The target was a cupin type-1 domain-containing protein from Candidatus Magasanikbacteria.

Target sequence: MEDEPFVTTYRFHKDDTKKTRVLESVRVGGVYITRMIIHPKAIVGNVYFKQTNMVFFAQVGQVHATFVQINGGQEKTFQLDPESGIIHIPPNVAFAIKNTQETDSVVVSFSDQPLHDRDDDVSYEVFTS

Starting minibinder sequence: DESREAADAVIEMFERSAEESPIREIIDLAEVLRAAFAPQGGPAGEEIARRLQRYYEYYRRLQ

Predicted complex (target, then binder):
Amino acid sequence: MEDEPFVTTYRFHKDDTKKTRVLESVRVGGVYITRMIIHPKAIVGNVYFKQTNMVFFAQVGQVHATFVQINGGQEKTFQLDPESGIIHIPPNVAFAIKNTQETDSVVVSFSDQPLHDRDDDVSYEVFTS
Amino acid sequence: DESREAADAVIEMFERSAEESPIREIIDLAEVLRAAFAPQGGPAGEEIARRLQRYYEYYRRLQ
Repeated sequence: MEDEPFVTTYRFHKDDTKKTRVLESVRVGGVYITRMIIHPKAIVGNVYFKQTNMVFFAQVGQVHATFVQINGGQEKTFQLDPESGIIHIPPNVAFAIKNTQETDSVVVSFSDQPLHDRDDDVSYEVFTS
Repeated sequence: DESREAADAVIEMFERSAEESPIREIIDLAEVLRAAFAPQGGPAGEEIARRLQRYYEYYRRLQ
């Protein structure tokens, strides 16, 4: 009785409540996919996750990303573009991603929990200005 | 190395999801992840695509 596989539609939920960026998210299985459209000079992040892993890459344009291990570890800054590959952000690593361009940048991320979970997200000021 | 770490992270997310989700969604997830990461190129993208193709074929046969 079970039919052959066919097309399944997964619809993005859009969050455009801030003027600095648009987030479009969807869950497939246990992975949360978020497309982050970051407007010129805007910053996303300034958080770390207690239990969430995130993997991301730049899809359009360039961004500057800074990562800080909150438990006294390393701090690194990268300039990222679509040629830069994939970044893994483990739990307890704070991050902030800034679009340094005069046009939109796009980052695509994959996480094992929702990114706006107040129980898991901890504000952490990576970029002060 | 950082390329292997990123690939492992993607695969671990898939594997954890496979323990908790319906098989249909896991098949979809394998294809979505492969499509998203394979174009990134380099060793990480290639490894992710290869490992997820094996999982895709495995889970599809279980369906």

All structures and binding effects here were computed rather than measured, and may be mistaken.

## Mutant 1: D28S/L33E/A36V

Under D28S/L33E/A36V, predicted affinity for the target fell sharply. All three positions lay in the binder's second helix, where Asp28 had hydrogen-bonded to target Tyr10, and Leu33 and Ala36 had rested against target Phe110. The mutant could not be placed reliably on the target. A charged glutamate beside an aromatic ring was a plausible cause, though the other mutations could also have contributed. The starting design remained the running best.

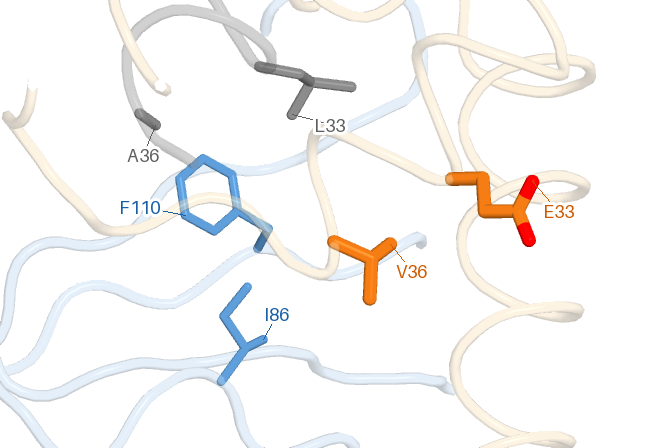
A36V and L33E overlaid on the earlier pose near target Ile86 and Phe110, with old side chains gray, new ones orange and target residues blue. Throughout, dashed lines are the polar contacts of just the one model drawn; the text goes by what most predictions agree on, which may be fewer bonds.

## Mutant 2: V32I/G45A

Predicted affinity after V32I/G45A improved. In the second helix, Val32 had only grazed target Ile33, whereas the larger Ile32 reached target Val28, probably extending the hydrophobic interface. Ala45, like the glycine before it, hardly met target Ile86, but alanine may have steadied the third helix. Elsewhere, binder Glu5 settled against target His88, and binder Glu25 gained a hydrogen bond to the backbone of target Gly29. Both mutations were carried forward.

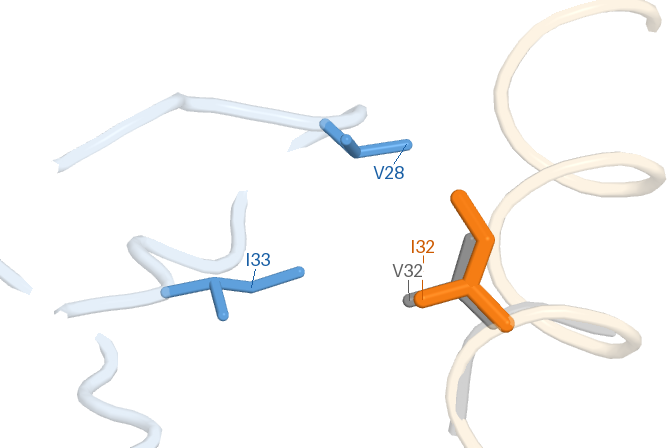
V32I with target Val28 and Ile33.

## Mutant 3: A6I/R16K

Calculations indicated that A6I/R16K, both in the first helix, favored complex formation. Ile6 kept alanine's contact with target Ile86 while offering it more nonpolar surface. Arg16 had formed a salt bridge with target Asp112, which Lys16 only brushed, and a bridge from binder Glu2 to target Lys76 also disappeared. Better hydrophobic packing may have outweighed these losses. This mutant became the running best.

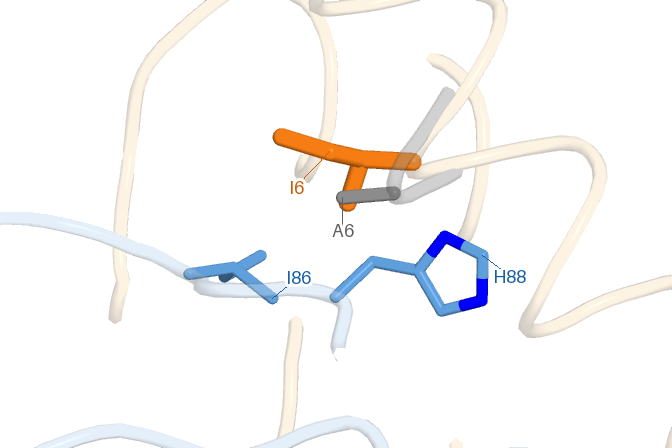
A6I with target Ile86 and His88.

## Mutant 4: A9G/L29Y

The A9G/L29Y mutant was predicted to be a much weaker binder. In the binder, Ala9 had lain against target His88, and Leu29 against target Val28 and Val31. No dependable pose emerged for the mutant. Glycine removed a contacting methyl group and tends to loosen helices, while tyrosine may have been too bulky for the space beside the valines. Neither mutation was kept.

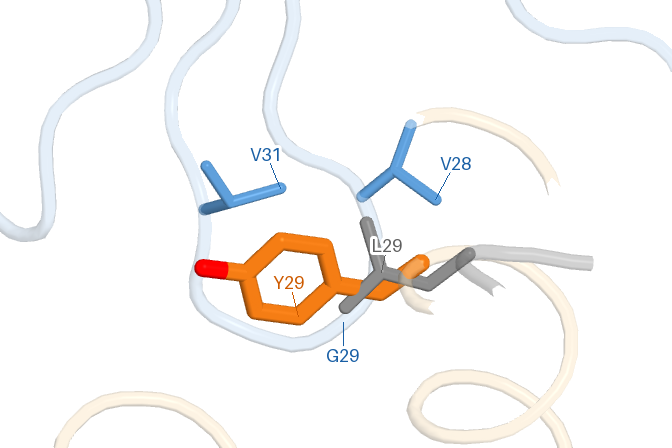
L29Y with target Val28, Gly29 and Val31.

## Mutant 5: E20R/I26T/G41P

With E20R/I26T/G41P, computed affinity went up. Binder positions 20 and 26 had no lasting target contact before or after. Gly41, in the loop following the second helix, had none either, but Pro41 lay against target Glu83 and Gly85 and may also have stiffened the loop.

Binder Glu25 gained a salt bridge to target Arg27 and nestled against target Gly29, which binder Ser21 no longer touched. The benefit could not be assigned to one mutation, and all three entered the running best.

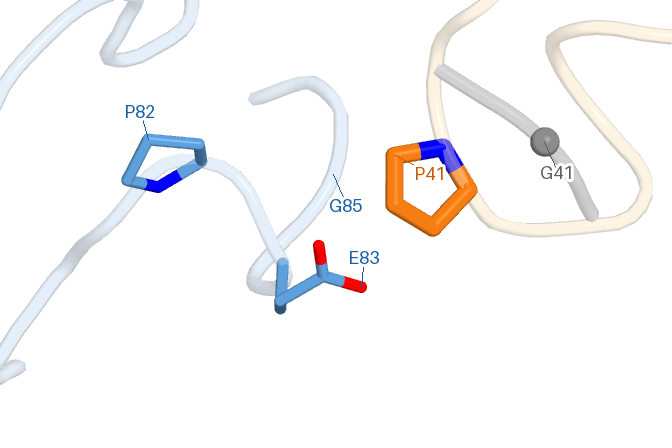
G41P with target Pro82, Glu83 and Gly85.

## Mutant 6: K16R/L33M

Modelled affinity after K16R/L33M was greatly reduced. Binder Lys16 had no persistent contact by this stage, while Leu33 sat against target Phe110. Although arginine had reached target Asp112 in the starting design, the mutant restoring it gave no trustworthy pose. Flexible methionine may have fitted the aromatic ring less well than branched leucine. The running best was unchanged.

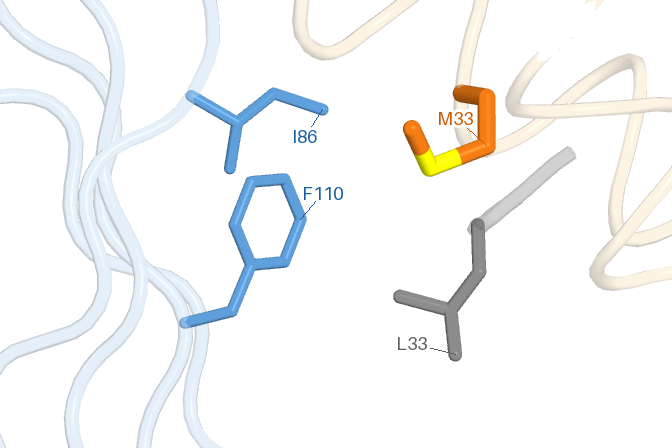
L33M overlaid on the earlier pose, with target Ile86 and Phe110.

## Mutant 7: I11V/L33M

Calculations indicated that I11V/L33M strongly disfavored the complex. Binder position 11, in the first helix, made no stable target contact with either side chain. Met33 still touched target Phe110, but the binder adopted a different pose. This suggested that hydrophobicity alone was insufficient at position 33, although Val11 could have altered the binder's own packing. The pair was dropped.

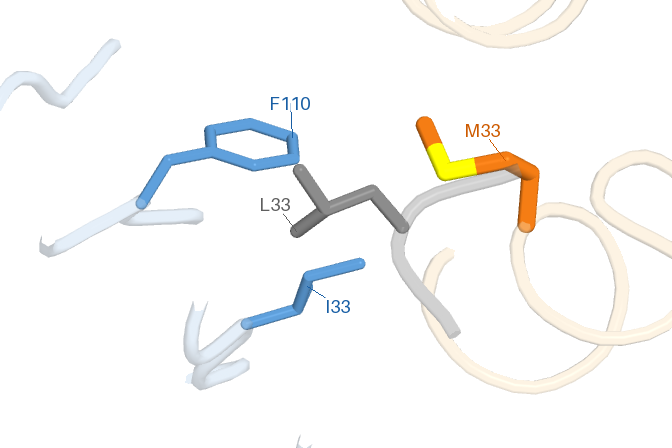
L33M with target Ile33 and Phe110, the old binder overlaid on the new pose.

## Mutant 8: K16R/L33M/A38G

For K16R/L33M/A38G, the predicted verdict was a severely impaired binder. Of the original residues, only Leu33 had held a steady contact, with target Phe110, and the mutant's placement was uncertain. Gly38 may additionally have weakened the second helix. Met33 had now appeared in three poor mutants, making it the common suspect, though it had not been tested alone. Nothing was carried forward.

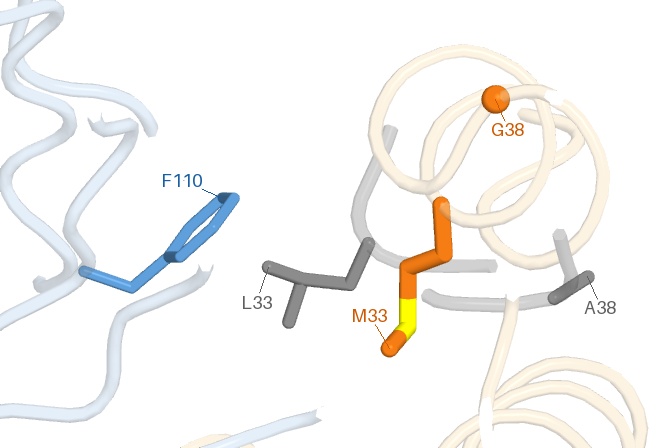
L33M and A38G overlaid on the earlier pose, with target Phe110.

## Mutant 9: E5R/A36T/Q40L

Under E5R/A36T/Q40L, expected affinity dropped steeply. Binder Glu5 had hydrogen-bonded to target His88, whereas Arg5 found no steady partner. As the pose shifted, position 36 moved from target Phe110 to Val55, and loop position 40 from target Phe57 and Ile86 to Gly30 and Val31.

Binder Met13 and Phe37 both lost target Val55, and binder Pro41 lost target Gly85. Threonine, like valine earlier, may have been too bulky at position 36. The running best stood.

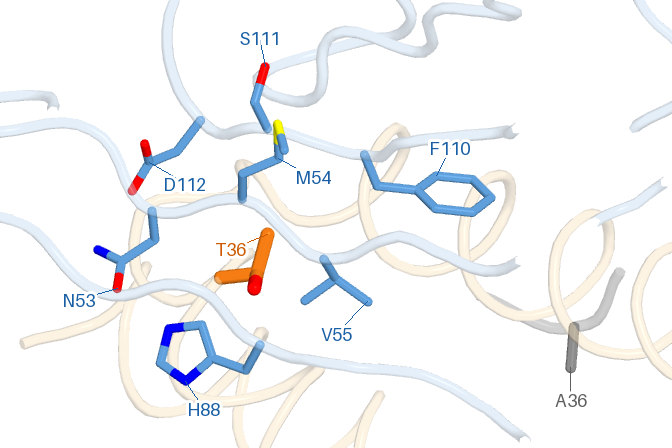
A36T with target residues including Val55, His88 and Phe110, the old binder overlaid on the new pose.

## Mutant 10: E25N/L29A

Predicted affinity after E25N/L29A was far lower. Binder Glu25 had engaged target Arg27 and the Gly29 backbone, and binder Leu29 had covered target Val28 and Val31. No convincing complex was obtained. Neutral asparagine could not supply a salt bridge, and alanine probably left the valines poorly covered. Together with Tyr29, this hinted that position 29 needed an intermediate size. Both mutations were discarded.

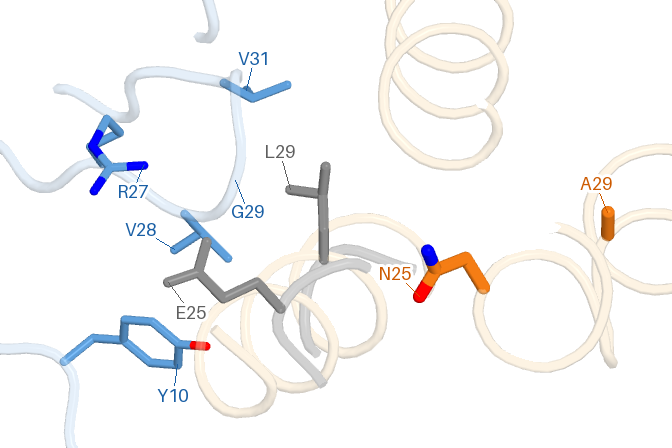
E25N and L29A overlaid on the earlier pose, with target Tyr10, Arg27, Val28, Gly29 and Val31.

## Mutant 11: R24F/A45P

Calculations put R24F/A45P at a large disadvantage in complex formation. Binder Arg24 had only skimmed target Thr8, and binder Ala45 target Ile86, so these contacts did not explain why the mutant lacked a reliable pose. Proline, having no backbone amide hydrogen, may have disturbed the third helix. The running best was retained.

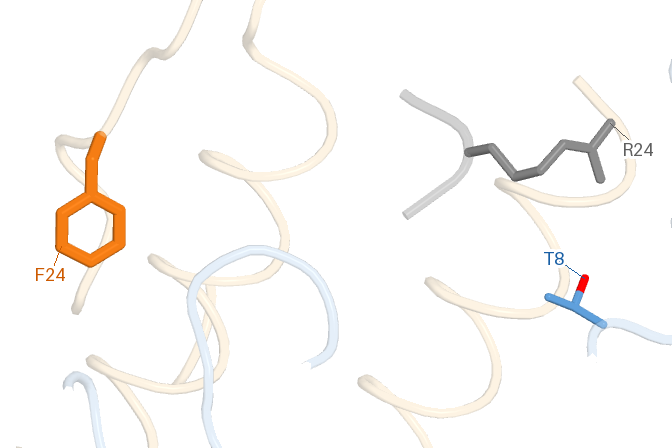
R24F overlaid on the earlier pose, with target Thr8.

## Mutant 12: A9F/S17F/D28E

The A9F/S17F/D28E mutant was modelled as a far poorer binder. Binder Ala9 had adjoined target His88, Ser17 had hydrogen-bonded to the backbone of target Gly30, and Asp28 to target Tyr10. The mutant's binding mode was unresolved. Phenylalanines probably crowded sites where small residues let the first helix approach closely, and the longer Glu28 may have misplaced its carboxylate. None was kept.

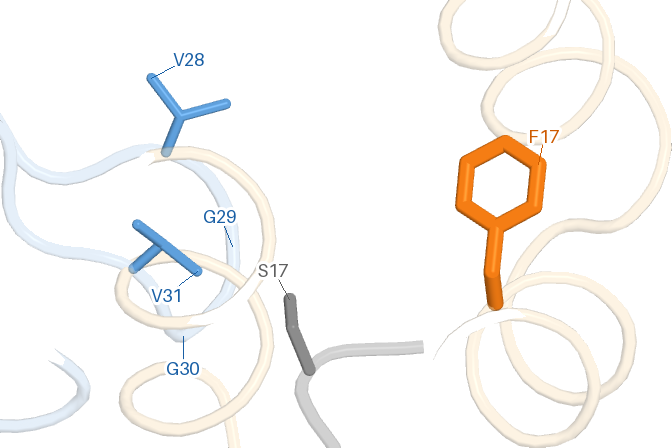
S17F overlaid on the earlier pose, with target Val28, Gly29, Gly30 and Val31.

## Mutant 13: E5M/F37I

With E5M/F37I, computed affinity declined greatly. Binder Phe37, late in the second helix, had spanned a hydrophobic patch formed by target Val55, Phe57, Ile86 and Phe110. No credible pose was found for the mutant. Isoleucine probably could not cover that patch as a flat ring did, and Met5 could not reproduce glutamate's hydrogen bond to target His88. The running best stayed in place.

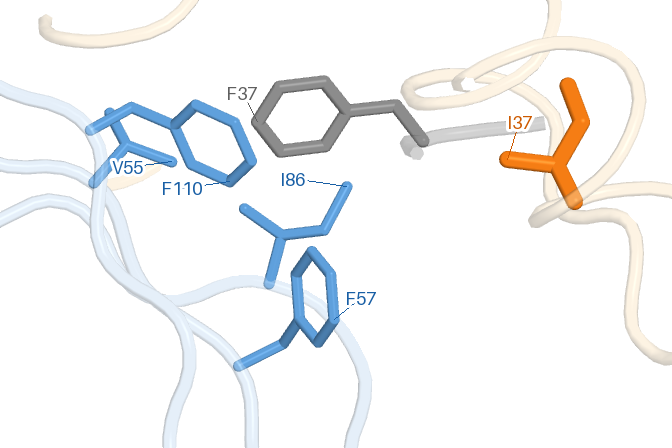
F37I overlaid on the earlier pose, with target Val55, Phe57, Ile86 and Phe110.

## Mutant 14: E5Y/A9E/F37Y

Expected affinity after E5Y/A9E/F37Y was much reduced. Binder Glu5 and Ala9 had both met target His88, and Phe37 had occupied the hydrophobic patch. Where the mutant would sit remained unclear. Tyr37 preserved the ring but may have pushed a hydroxyl into nonpolar surroundings, while Tyr5 and Glu9 may have crowded the histidine. These mutations were set aside.

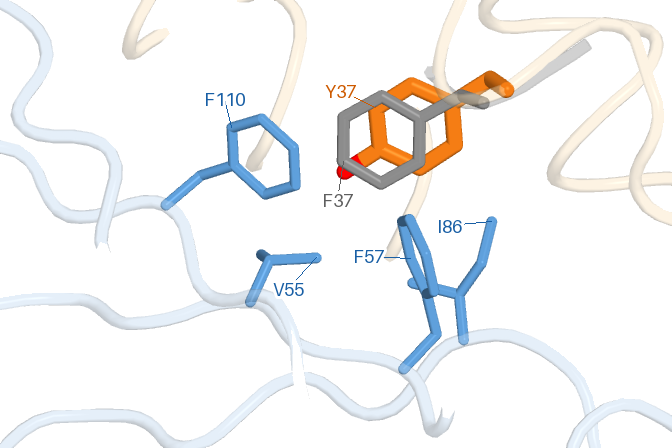
F37Y overlaid on the earlier pose, with target Val55, Phe57, Ile86 and Phe110.

## Mutant 15: S17D/Q40E/R60P

Calculations indicated that S17D/Q40E/R60P weighed heavily against binding. Binder Ser17 had bonded to the target's Gly30 backbone, Gln40 had leaned on target Phe57 and Ile86, and Arg60 had scarcely reached target Asp3 and Pro5. The mutant could not be positioned with confidence. New carboxylates beside backbone and nonpolar groups may have been costly to desolvate, and Pro60 may have frayed the third helix. The running best was unchanged.

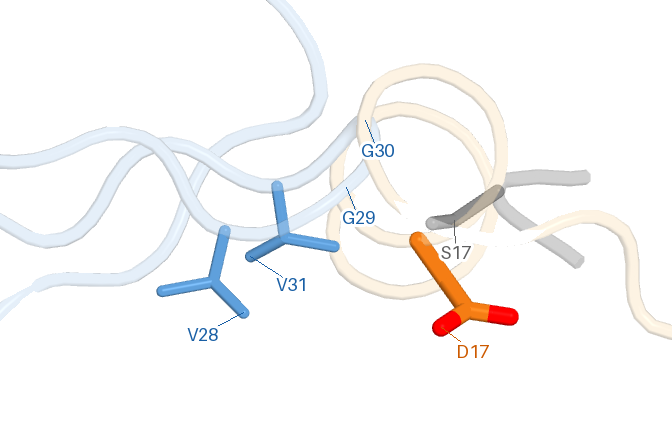
S17D overlaid on the earlier pose, with target Val28, Gly29, Gly30 and Val31.

## Mutant 16: M13E/D28H

For M13E/D28H, the computed verdict was a greatly weakened binder. From the first helix, Met13 had stretched across target Asn53, Met54, Val55, Phe110 and Ser111, while binder Asp28 had bonded to target Tyr10. No well-defined pose resulted. Glutamate probably suited methionine's largely nonpolar site poorly, and histidine may not have matched aspartate's hydrogen-bond geometry. Neither was adopted.

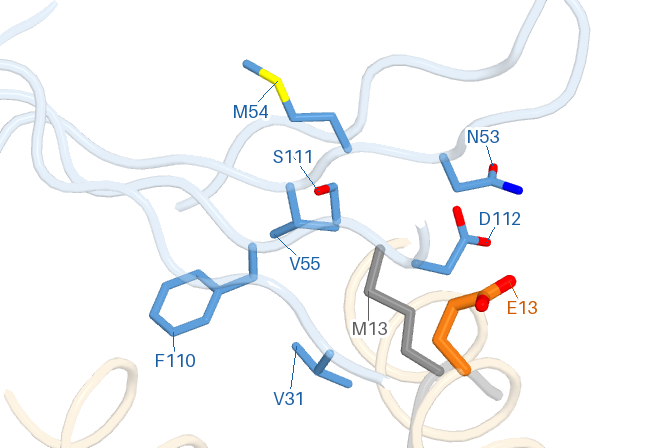
M13E overlaid on the earlier pose, with target residues including Asn53, Met54, Val55, Phe110 and Ser111.

## Mutant 17: E5M/M13I

Under E5M/M13I, predicted affinity went far down. Binder Met5 lost glutamate's hold on target His88. Ile13 kept target Asn53 and picked up Val31, but gave up Met54, Val55, Phe110 and Ser111, suggesting that it lacked methionine's reach. Binder Ser21 gained a hydrogen bond to the target's Gly30 backbone, while binder Glu25 lost its salt bridge to target Arg27. The running best stood.

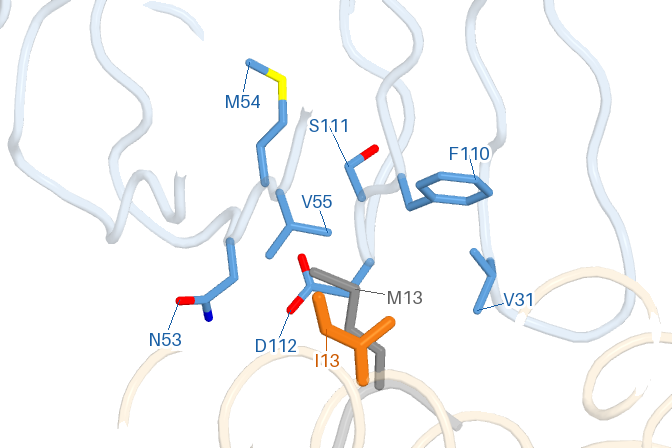
M13I with target residues including Val31, Asn53, Met54, Val55 and Phe110.

## Mutant 18: E5D/E25D

Modelled affinity after E5D/E25D was sharply reduced. Each mutation preserved the charge but shortened the side chain by one methylene. Binder Asp5 no longer held target His88, and Asp25 merely brushed target Tyr10 and Val28 instead of engaging Arg27 and Gly29. Binder Met13, Gln40 and Pro41 also lost target Met54, Ile86 and Gly85, respectively. Length apparently mattered as well as charge, and the pair was not kept.

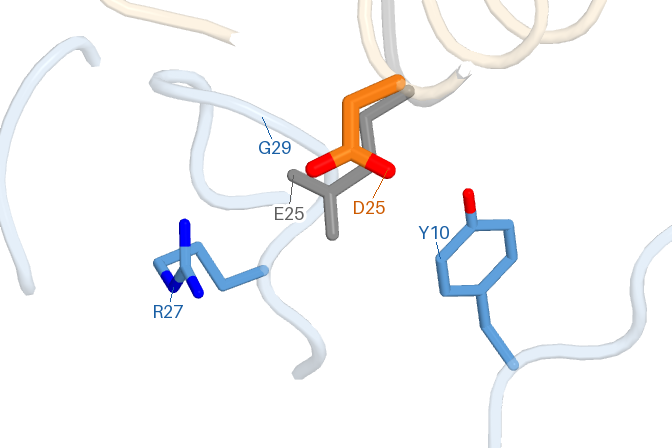
E25D with target Tyr10, Arg27 and Gly29.

## The best design and its interface

Mutant 5, carrying A6I/R16K/E20R/I26T/V32I/G41P/G45A relative to the start, was the best overall. It was predicted to bind far better than the starting design, through a confidently modelled interface.

Final sequence: DESREIADAVIEMFEKSAERSPIRETIDLAEILRAAFAPQPGPAAEEIARRLQRYYEYYRRLQ

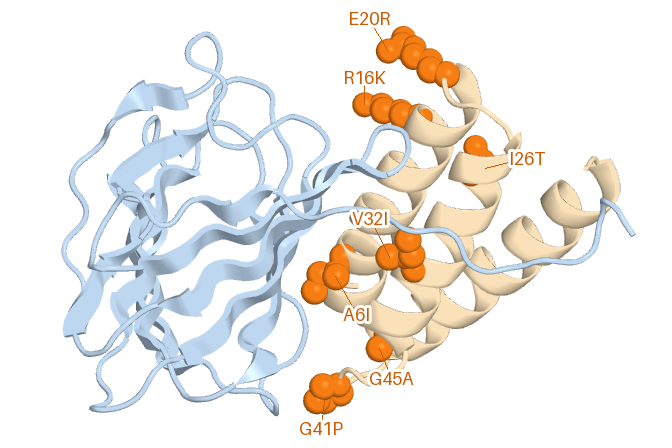
The final complex, with the target pale blue, the binder pale orange and side chains differing from the start as orange spheres.

Because mutations always came in groups, the preferences at individual positions were inferences. The predictions favored a closely fitted hydrophobic center: binder Phe37 across target Val55, Phe57, Ile86 and Phe110, a long Met13 reaching Val55 and Phe110, and Leu33 and a small Ala36 against Phe110. Around it, aliphatic binder residues suited the target, with Ile6 at Ile86, Val10 at Val55, Leu29 at Val28 and Val31, and Ile32 at Tyr10 and Val28. In the binder's loop, Gln40 covered target Phe57 and Ile86, and Pro41 met target Glu83 and Gly85.

Among polar contacts, the predictions favored side chains of the right length: binder Glu5 for target His88, Glu25 for Arg27 and the Gly29 backbone, and Asp28 for Tyr10. Small binder residues, Ala9 and Ser17, suited the close approaches to target His88 and Gly30, while the salt bridge to target Asp112 appeared dispensable. The changes to avoid, by these predictions, were charges in the hydrophobic center, bulk at binder positions 9, 17 and 36, shortened glutamates, glycine or proline within helices, and even similar-looking replacements for binder Met13, Leu33 and Phe37.